Client: The target is the RNA polymerase sigma factor 70 region 4 type 2 domain-containing protein, from Bacteria.
Target sequence: MTDWQGIVGRHSGLVWRTAYRLLGNEADAADCFQEAFVAALELSRRQRVRNWPGLLQQLSTRKALDALRDRSRRARRSGQPADWMAVPSRNPQPGQEAEAAELAAGLRQGLADLPHEQAEVFCLRYLNDLRYREIARLLGLKTSGVGVLLHRARQQLRQRLSSEKVRSDVEVSP
Starting nanobody, numbered sequentially along the chain: DVQLQASGGGSVQAGGSLRLSCVASQNISNFLFIGWYRQVPGSQRERVALIFGSKTVYAGSVEGRFTISRDNAKNSIYLQMNNLKPEDSAVYYCRAQSPRSYWGQGTQVTVSS

The two are predicted to dock like this:
């Protein structure tokens, strides 16, 4: 028996934090939050869910990464920077906004440019603190495959961040 | 299917107030998310306010001026809009989602300077 309102209530904080950390603004995070729960509901109609927190972390990460890629593609088409490239106000609330402010604009762009599996594994490991075996189970991978994807993700992100001119991530207001 | 009927729009002077209403054809306690959106011709539809669980989120441009609420007994969703500005002029849409998203017909809000 699926207590959907109970699942939303118990896991809303986790999903919100995951989305907000990656997207950096409340409007996009709320849409991502909605999309993550919608995806979880659709999946639960096709199969039994035994690990709601894990599934929701996976889905919110995936939806947030999709939104980052869409934001990046729109910026390239328009010639204007994506909204996430703007530095948030230097007056964040404790916790959620401080974590979002620590996620530099360069990292968000790098994540948007990675192949989907690499970006997803990187976020699950380093932003959501899941262990290799948990990530492998969630994504249907071998543990060694998770290691390979993480190595590739770190290598590409390091190269992109090193080759980029150092840019202050402060003083850009919304 | 669920149908949403939005109403309460109109013309008002800057600084004035309006209250938008949205009546659902079914029990709104079953929706995961309830919100209000707005659209100016030539622009993308933007989220104005959202209720999900115990959390409420507002667009920065309306925070402190707009309040979203719901009345489950009346299957109704409201947007109280205070201290209206000309840039608030738009077509306003309500949205309910569980898990399918249902949209109301728009209601026009026009704020004169």
């Amino acid at each position: 028996m699926t207590d959907w309102q109970g699942i939303v209530g118990r896991h809303s904080g986790l999903v919100w934090r995951t989305a907000y950390r990656l997207l950096g603004n409340e409007a996009d995070a709320a849409d991502c939050f909605q999309e993550a729960f919608v995806a979880a509901l659709e999946l639960s109609r096709r199969q039994r869910v035994r690990n709601w927190p894990g599934l929701l972390q996976q889905l919110s990460t995936r939806k947030a990464l999709d939104a980052l890629r869409d934001r990046s593609r729109r910026a390239r088409r328009s010639g204007q920077p994506a909204d996430w490239m703007a530095v948030p106000s230097r007056n964040p609330q404790p916790g959620q906004e401080a974590e979002a402010a620590e996620l530099a604009a360069g990292l968000r762009q790098g994540l948007a440019d990675l192949p989907h599996e690499q970006a997803e594994v990187f976020c699950l490991r380093y932003l959501n603190d899941l262990r290799y075996r948990e990530i492998a189970r969630l994504l249907g991978l071998k543990t060694s495959g998770v290691g390979v994807l993480l190595h590739r993700a770190r290598q590409q992100l390091r190269q992109r961040l090193s080759s980029e001119k150092v840019r202050s991530d402060v003083e850009v207001s919304p | 299917d669920v149908q949403l009927q939005a109403s309460g729009g109109g013309s008002v002077q800057a600084g004035g107030s309006l209250r938008l209403s949205c009546v659902a054809s079914q029990n709104i306690s079953n929706f995961l998310f309830i919100g209000w959106y707005r659209q100016v011709p030539g622009s993308q539809r933007e989220r104005v306010a959202l209720i999900f669980g115990s959390k409420t989120v507002y667009a920065g441009s309306v925070e402190g001026r707009f309040t979203i609420s719901r009345d489950n007994a009346k299957n109704s969703i409201y947007l109280q809009m205070n201290n209206l500005k000309p840039e608030d002029s738009a077509v306003y849409y309500c949205r309910a989602q569980s898990p399918r998203s249902y949209w109301g017909q728009g209601t026009q809000v026009t704020v004169s300077s």
Every structure and every binding effect discussed here is computed, not measured. The first mutant carries one replacement in CDR1, leucine 32 to proline. What does Leu32 touch beforehand, and what does proline do?

Consultant: Leu32's contacts can't be read, because the model gives no dependable placement of the starting nanobody on the target. The replacement is predicted to be beneficial, and the mutant becomes the incumbent. Pro32 now packs against the target's Trp4 and Val8. A compact, nonpolar side chain plausibly suits that surface, but leucine is nonpolar too, so polarity alone doesn't explain the gain.

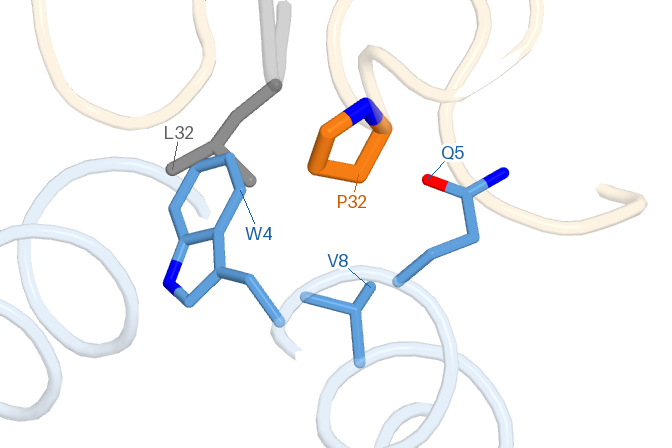
Close-up of leucine 32 to proline, with the old side chain in gray, the new one in orange and the target's Trp4, Gln5 and Val8 in blue. Each close-up shows one of several predicted models, with close polar atoms joined by dashes; a bond that most other predictions lack is treated as absent in the text.

Client: Next is CDR2, phenylalanine 52 to valine. What is at stake there?

Consultant: In the incumbent, Phe52 packs against the target's Trp16 and Phe33. With valine, predicted binding is weaker, so the incumbent stays. The mutant has no reliable modelled pose, so no new contacts can be described. Valine is nonpolar but much smaller than phenylalanine, and it probably covers less of those two aromatic residues.

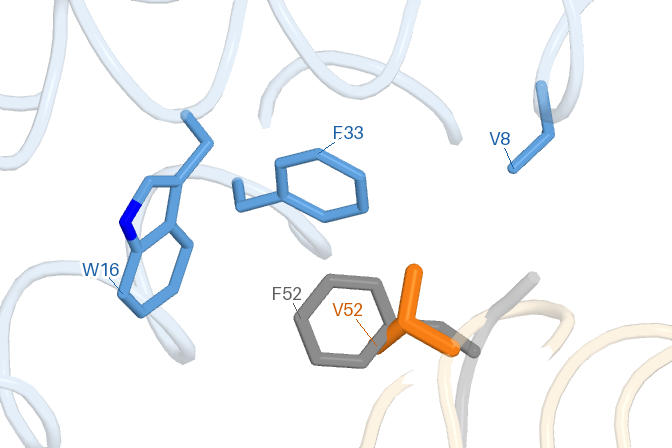
Close-up of phenylalanine 52 to valine, laid onto the earlier design's pose, with the target's Val8, Trp16 and Phe33.

Client: Now CDR3, arginine 95 to histidine. Does Arg95 do much at the interface?

Consultant: Very little: it makes only marginal contact with the target's Gln34. Even so, the replacement brings a large predicted gain, and His95 is carried forward. Histidine's own contact with Gln34 is just as slight. The visible changes are elsewhere. The binder's Asn30 now hydrogen-bonds to the backbone of the target's Thr2 and Trp4 and packs on Trp4, while the binder's Val57 gives up its packing on Trp16. The new Asn30 contacts may account for some of the gain, but nothing shows how residue 95 brings them about.

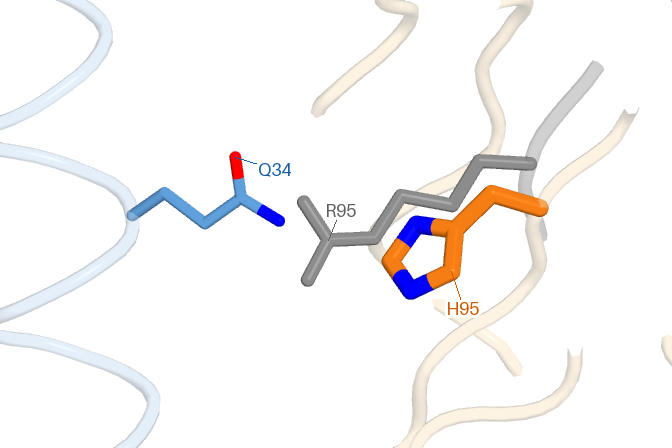
Close-up of arginine 95 to histidine, with the target's Gln34.

Client: Staying in CDR3, consider proline 99 to alanine. In the incumbent, Pro99 packs against the target's Trp4, Leu41, Glu42 and Arg45.

Consultant: This mutant is predicted to be strongly deleterious and is dropped. Ala99 keeps only a glancing contact with Glu42 and Arg45. The binder's Asn30 also loses its hydrogen bonds to the backbone of Thr2 and Trp4 and its packing on Trp4. New packing of the binder's Arg47 on Asp31 and of Val57 on Trp16 doesn't make up for this. The likely reason is size: alanine is too small to fill the space proline occupies.

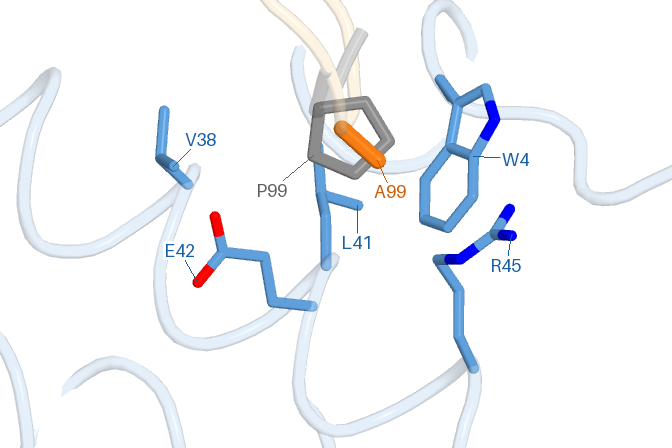
Close-up of proline 99 to alanine, with the target's Trp4, Val38, Leu41, Glu42 and Arg45.

Client: Back to position 52, this time phenylalanine to methionine. The incumbent still has Phe52 against the target's Trp16 and Phe33.

Consultant: Predicted binding is improved, and Met52 joins the incumbent. It keeps the packing on Trp16 and Phe33 and adds Ala30. One contact is lost nearby, a hydrogen bond from the backbone of the binder's Ser29 to the target's Gln5. Methionine is nonpolar and longer than valine, which probably lets it cover this patch where valine falls short.

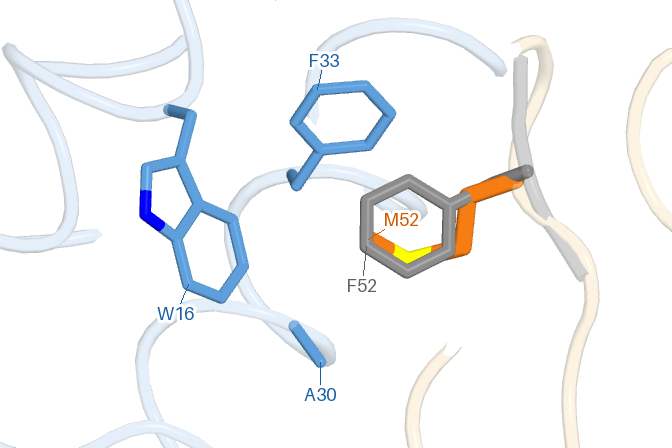
Close-up of phenylalanine 52 to methionine, with the target's Trp16, Ala30 and Phe33.

Client: What about the binder's own Phe33, in CDR1, replaced by glutamine?

Consultant: The binder's Phe33 sits among the target's Val8, Phe33, Gln34 and Phe37, a largely nonpolar setting. Glutamine there causes a large predicted loss, and the incumbent is unchanged. The model no longer settles on a trustworthy pose, so Gln33 has no contacts to report. The probable cause is polarity, since glutamine offers an amide where the target presents mostly greasy side chains.

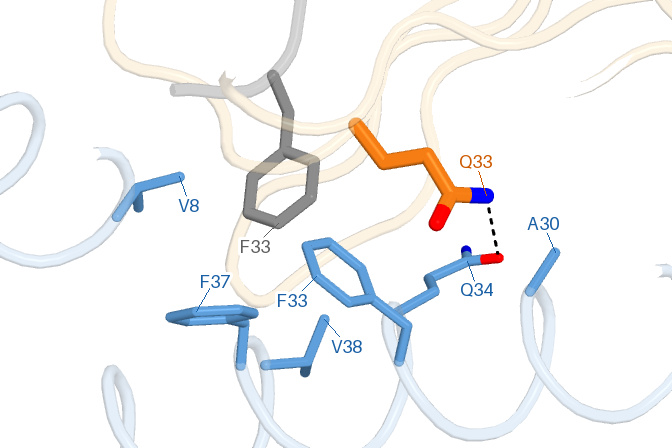
Close-up of phenylalanine 33 to glutamine, with the target's Val8, Ala30, Phe33, Gln34, Phe37 and Val38.

Client: Position 32 comes up again, now proline to isoleucine. Isoleucine is nonpolar as well, so does it hold the same ground?

Consultant: Pro32 packs against the target's Trp4, Gln5 and Val8 in the incumbent. With isoleucine, predicted binding is greatly reduced, and Pro32 stays. No dependable pose remains from which to read Ile32's contacts. They therefore can't explain the loss, though it does suggest that a nonpolar side chain isn't enough at this position.

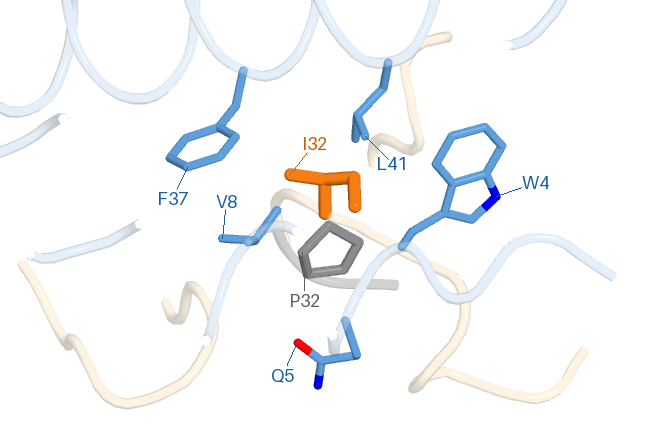
Close-up of proline 32 to isoleucine, laid onto the earlier design's pose, with the target's Trp4, Gln5, Val8, Phe37 and Leu41.

Client: In CDR3, serine 98 to threonine is a small step. What does Ser98 contribute?

Consultant: It hydrogen-bonds to the target's Trp4 and packs against it. The replacement is predicted to be beneficial, so Thr98 enters the incumbent. Threonine keeps the packing on Trp4, but the hydrogen bond is no longer seen. Its extra methyl group may give the large aromatic side chain more nonpolar surface to rest on, which would outweigh the lost bond.

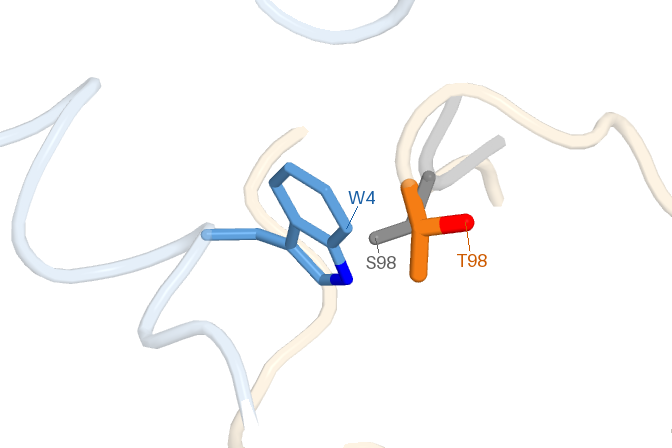
Close-up of serine 98 to threonine, with the target's Trp4.

Client: With Thr98 in place, does proline 32 to isoleucine look any different?

Consultant: Pro32 still packs against the target's Trp4, Gln5 and Val8. The mutant is again predicted to be far weaker than the incumbent, which stands. As before, isoleucine leaves no pose worth interpreting. The change at position 98 doesn't rescue it, and the contacts still give no direct reason.

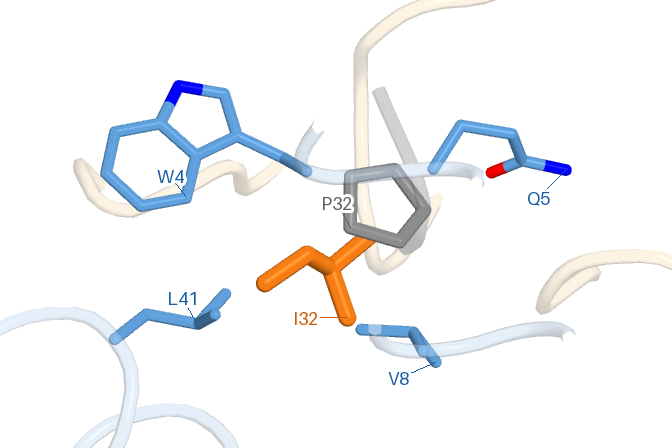
Close-up of proline 32 to isoleucine in the design carrying Thr98, laid onto the earlier design's pose, with the target's Trp4, Gln5, Val8 and Leu41.

Client: Next door in CDR1 is phenylalanine 31 to leucine. Is Phe31 part of the contact surface?

Consultant: Only at its edge, where it grazes the target's Gln5. Leucine is nevertheless predicted to be deleterious, and Phe31 is kept. Leu31 grazes Gln5 in the same way and no other contact shifts, so the modelled interface doesn't explain the loss.

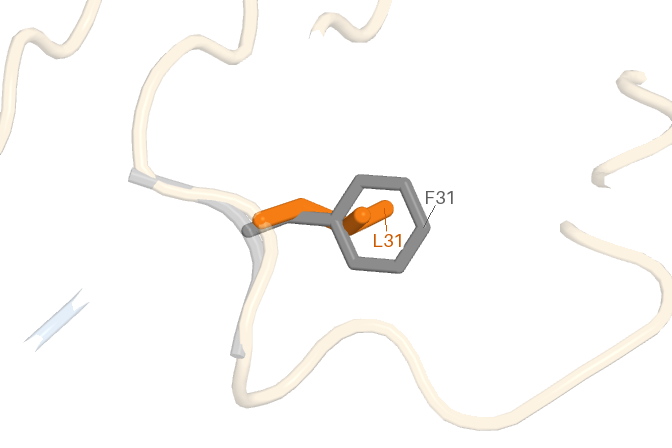
Close-up of phenylalanine 31 to leucine, with no target residue close enough to be drawn.

Client: And the binder's phenylalanine 33 to glutamine, retried now that Thr98 is present?

Consultant: The surroundings are the same: the target's Val8, Phe33, Gln34 and Phe37. So is the result, a large predicted loss that leaves the incumbent as it was. Gln33 again comes without a credible pose. Polarity in a mainly nonpolar site remains the likeliest explanation.

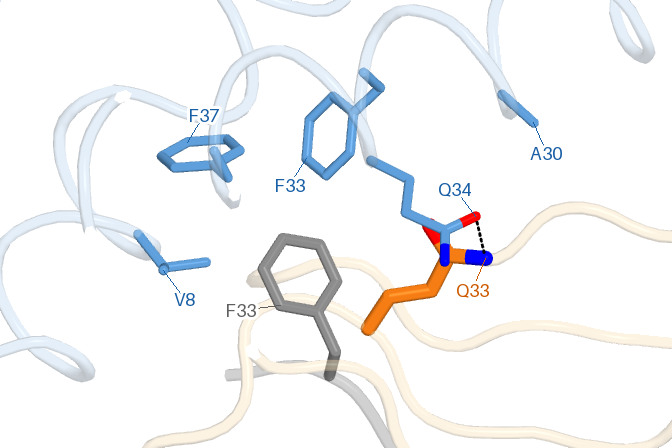
Close-up of phenylalanine 33 to glutamine in the design carrying Thr98, with the target's Val8, Ala30, Phe33, Gln34 and Phe37.

Client: Asn30, also in CDR1, has been mentioned several times. What if asparagine 30 becomes leucine?

Consultant: Asn30's side chain hydrogen-bonds to the backbone of the target's Thr2, Trp4 and Gln5, and it packs on Asp3 and Trp4. Leucine is predicted to be severely deleterious, and Asn30 stays. Leu30 only brushes Gln5, and the hydrogen bond between the binder's Ser54 and the target's Ser12 disappears as well. Leucine's side chain can't form hydrogen bonds, which probably accounts for much of the loss.

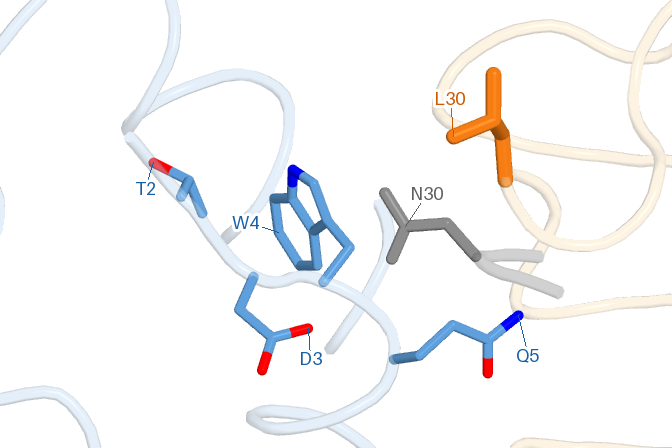
Close-up of asparagine 30 to leucine, with the target's Thr2, Asp3, Trp4 and Gln5.

Client: Its neighbor is serine 29, with leucine proposed again. Does Ser29 matter in its own right?

Consultant: Its direct contact is slight, a light touch on the target's Gln5. Yet predicted binding drops sharply with leucine, and the mutant is set aside. Leu29 touches Gln5 just as lightly. The damage appears at the binder's Asn30, which loses its hydrogen bonds to the backbone of Thr2 and Trp4 and its packing on Asp3. Pro99 gains packing on Arg45, without evident benefit. Leucine is bulkier than serine and may push Asn30 out of place.

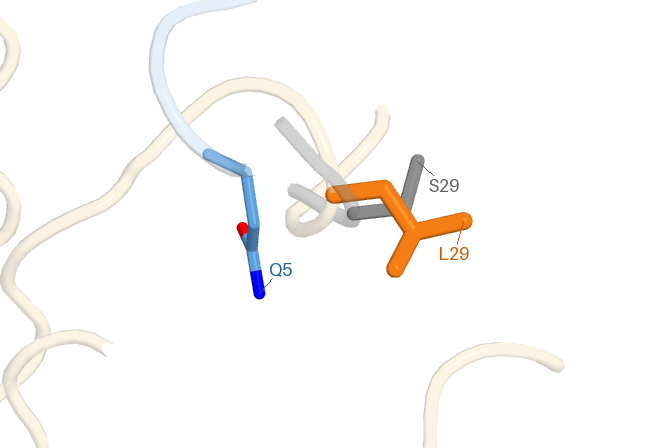
Close-up of serine 29 to leucine, with the target's Gln5.

Client: In CDR2, leucine 50 to phenylalanine adds an aromatic ring. Does it find anything to pack against?

Consultant: Leu50 barely reaches the target's Gln34, and the replacement is predicted to be neutral. With no gain to justify a change, the incumbent keeps leucine. Phe50 reaches no further, while its neighbors trade contacts. The binder's Arg47 swaps a hydrogen bond to the backbone of Ala27 for one to Gln34, and Met52 swaps packing on Trp16 for packing on Gln34. These exchanges may roughly cancel out.

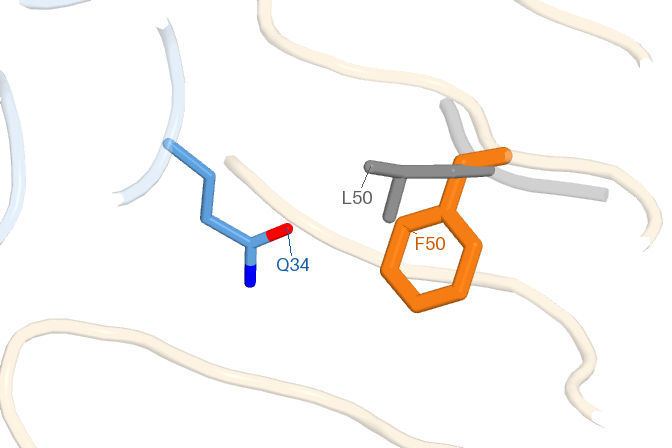
Close-up of leucine 50 to phenylalanine, with the target's Gln34.

Client: If glutamine is too polar for position 33, what about tyrosine? Phenylalanine 33 to tyrosine keeps the ring and adds only a hydroxyl.

Consultant: The ring it would replace packs against the target's Val8, Phe33, Gln34 and Phe37. Tyrosine, too, is predicted to weaken binding greatly, and the binder's Phe33 remains. The model gives Tyr33 no reliable pose. Since the aromatic ring is retained, the added polar hydroxyl is the probable culprit, in line with the glutamine results.

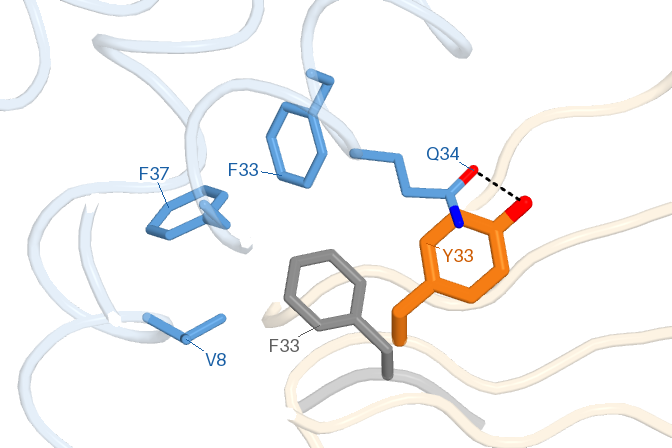
Close-up of phenylalanine 33 to tyrosine, with the target's Val8, Phe33, Gln34 and Phe37.

Client: Position 99 again, with a larger side chain than alanine: proline 99 to leucine.

Consultant: In the current incumbent, Pro99 packs on the target's Trp4, Leu41 and Glu42. With leucine, predicted binding is essentially unchanged, and proline is retained. Leu99 packs on Leu41, Glu42 and Arg45 but leaves Trp4. Elsewhere, the binder's Leu50 gains packing on Gln34 and its Phe33 loses Val8. Leucine probably has enough bulk to replace one set of contacts with another.

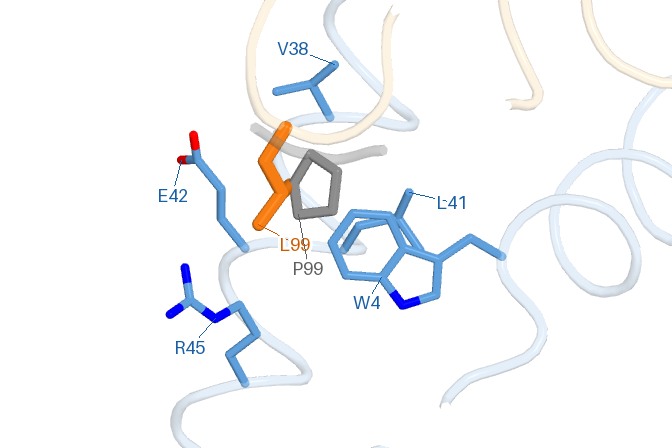
Close-up of proline 99 to leucine, with the target's Trp4, Val38, Leu41, Glu42 and Arg45.

Client: And a polar choice at the same place, proline 99 to asparagine?

Consultant: Proline's contacts are again Trp4, Leu41 and Glu42 on the target. This mutant is also predicted to be neutral, so the incumbent doesn't change. Asn99 packs on Trp4 and Glu42 and adds a hydrogen bond to Glu42, but no longer packs on Leu41. The polar contact plausibly offsets the lost nonpolar one.

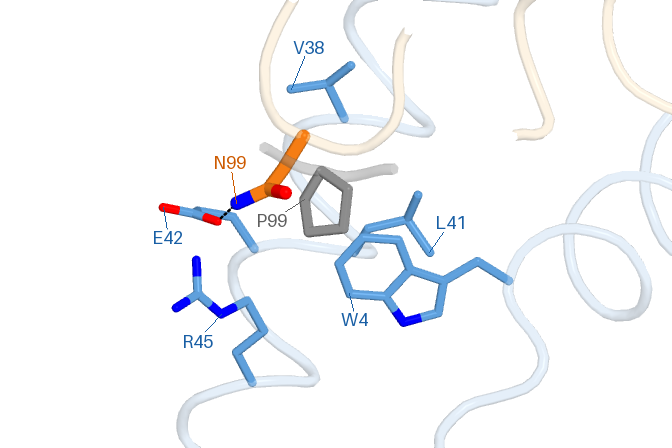
Close-up of proline 99 to asparagine, with the target's Trp4, Val38, Leu41, Glu42 and Arg45.

Client: Then lysine 55 to histidine, in CDR2. What is Lys55 doing?

Consultant: It packs against the target's Trp16. Histidine produces a large predicted loss, and Lys55 is kept. His55 has no dependable modelled pose, so its contacts are unknown. Histidine is shorter than lysine and may not cover the tryptophan as well.

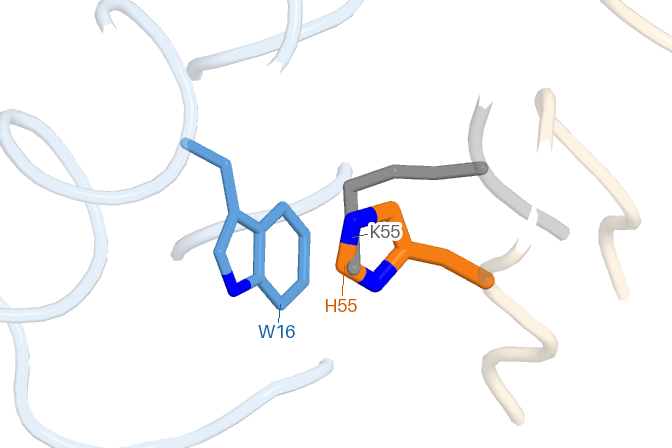
Close-up of lysine 55 to histidine, with the target's Trp16.

Client: Which design stands as the overall best, and how does it compare with the start?

Consultant: It is the incumbent carrying four replacements: leucine 32 to proline, phenylalanine 52 to methionine, arginine 95 to histidine and serine 98 to threonine. It is predicted to bind far more strongly than the starting nanobody, and its modelled interface is a confident one.
Final sequence: DVQLQASGGGSVQAGGSLRLSCVASQNISNFPFIGWYRQVPGSQRERVALIMGSKTVYAGSVEGRFTISRDNAKNSIYLQMNNLKPEDSAVYYCHAQTPRSYWGQGTQVTVSS

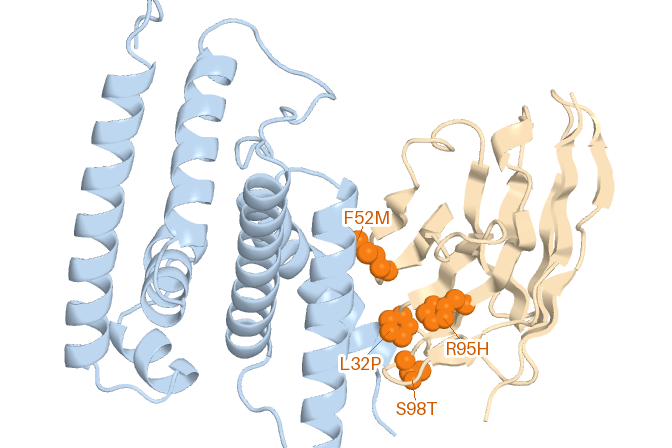
The whole final complex, with the target in pale blue, the binder in pale orange and the side chains that differ from the start as orange spheres.

Client: So what does this target want from a binder?

Consultant: The predictions favor a mostly nonpolar surface with a few well-placed polar contacts. At position 33 they favor phenylalanine, set among the target's Val8, Phe33, Gln34 and Phe37; both glutamine and tyrosine fail there, so polar groups are best avoided. Position 32, against Trp4, Gln5 and Val8, favors proline over leucine and isoleucine, for reasons the contacts leave open. Position 52 calls for a nonpolar side chain long enough to cover Trp16, Ala30 and Phe33: methionine is favored over phenylalanine, and valine does worse than phenylalanine.

Position 30 needs a side chain that can hydrogen-bond to the target's backbone at Thr2, Trp4 and Gln5. Asparagine does this and leucine doesn't. Bulk at position 29 appears to disturb it, so a small residue such as serine is the safer choice. Threonine is preferred to serine at 98, against Trp4, and lysine to histidine at 55, against Trp16. Position 99 is more tolerant: proline, leucine and asparagine come out about equal, while alanine, tested in an earlier incumbent, seems too small.

Some preferences are clear only as outcomes. Histidine at 95 and phenylalanine at 31 are favored, yet their direct contacts don't say why. Other contacts are modelled but untested by replacement: Arg47 forms a salt bridge with the target's Asp31, Gln97 hydrogen-bonds to Gln34, and Ser54 hydrogen-bonds to Ser12. One possible weak point also remains untested, because the binder's Glu63 lies close to the target's Glu26 and like charges repel.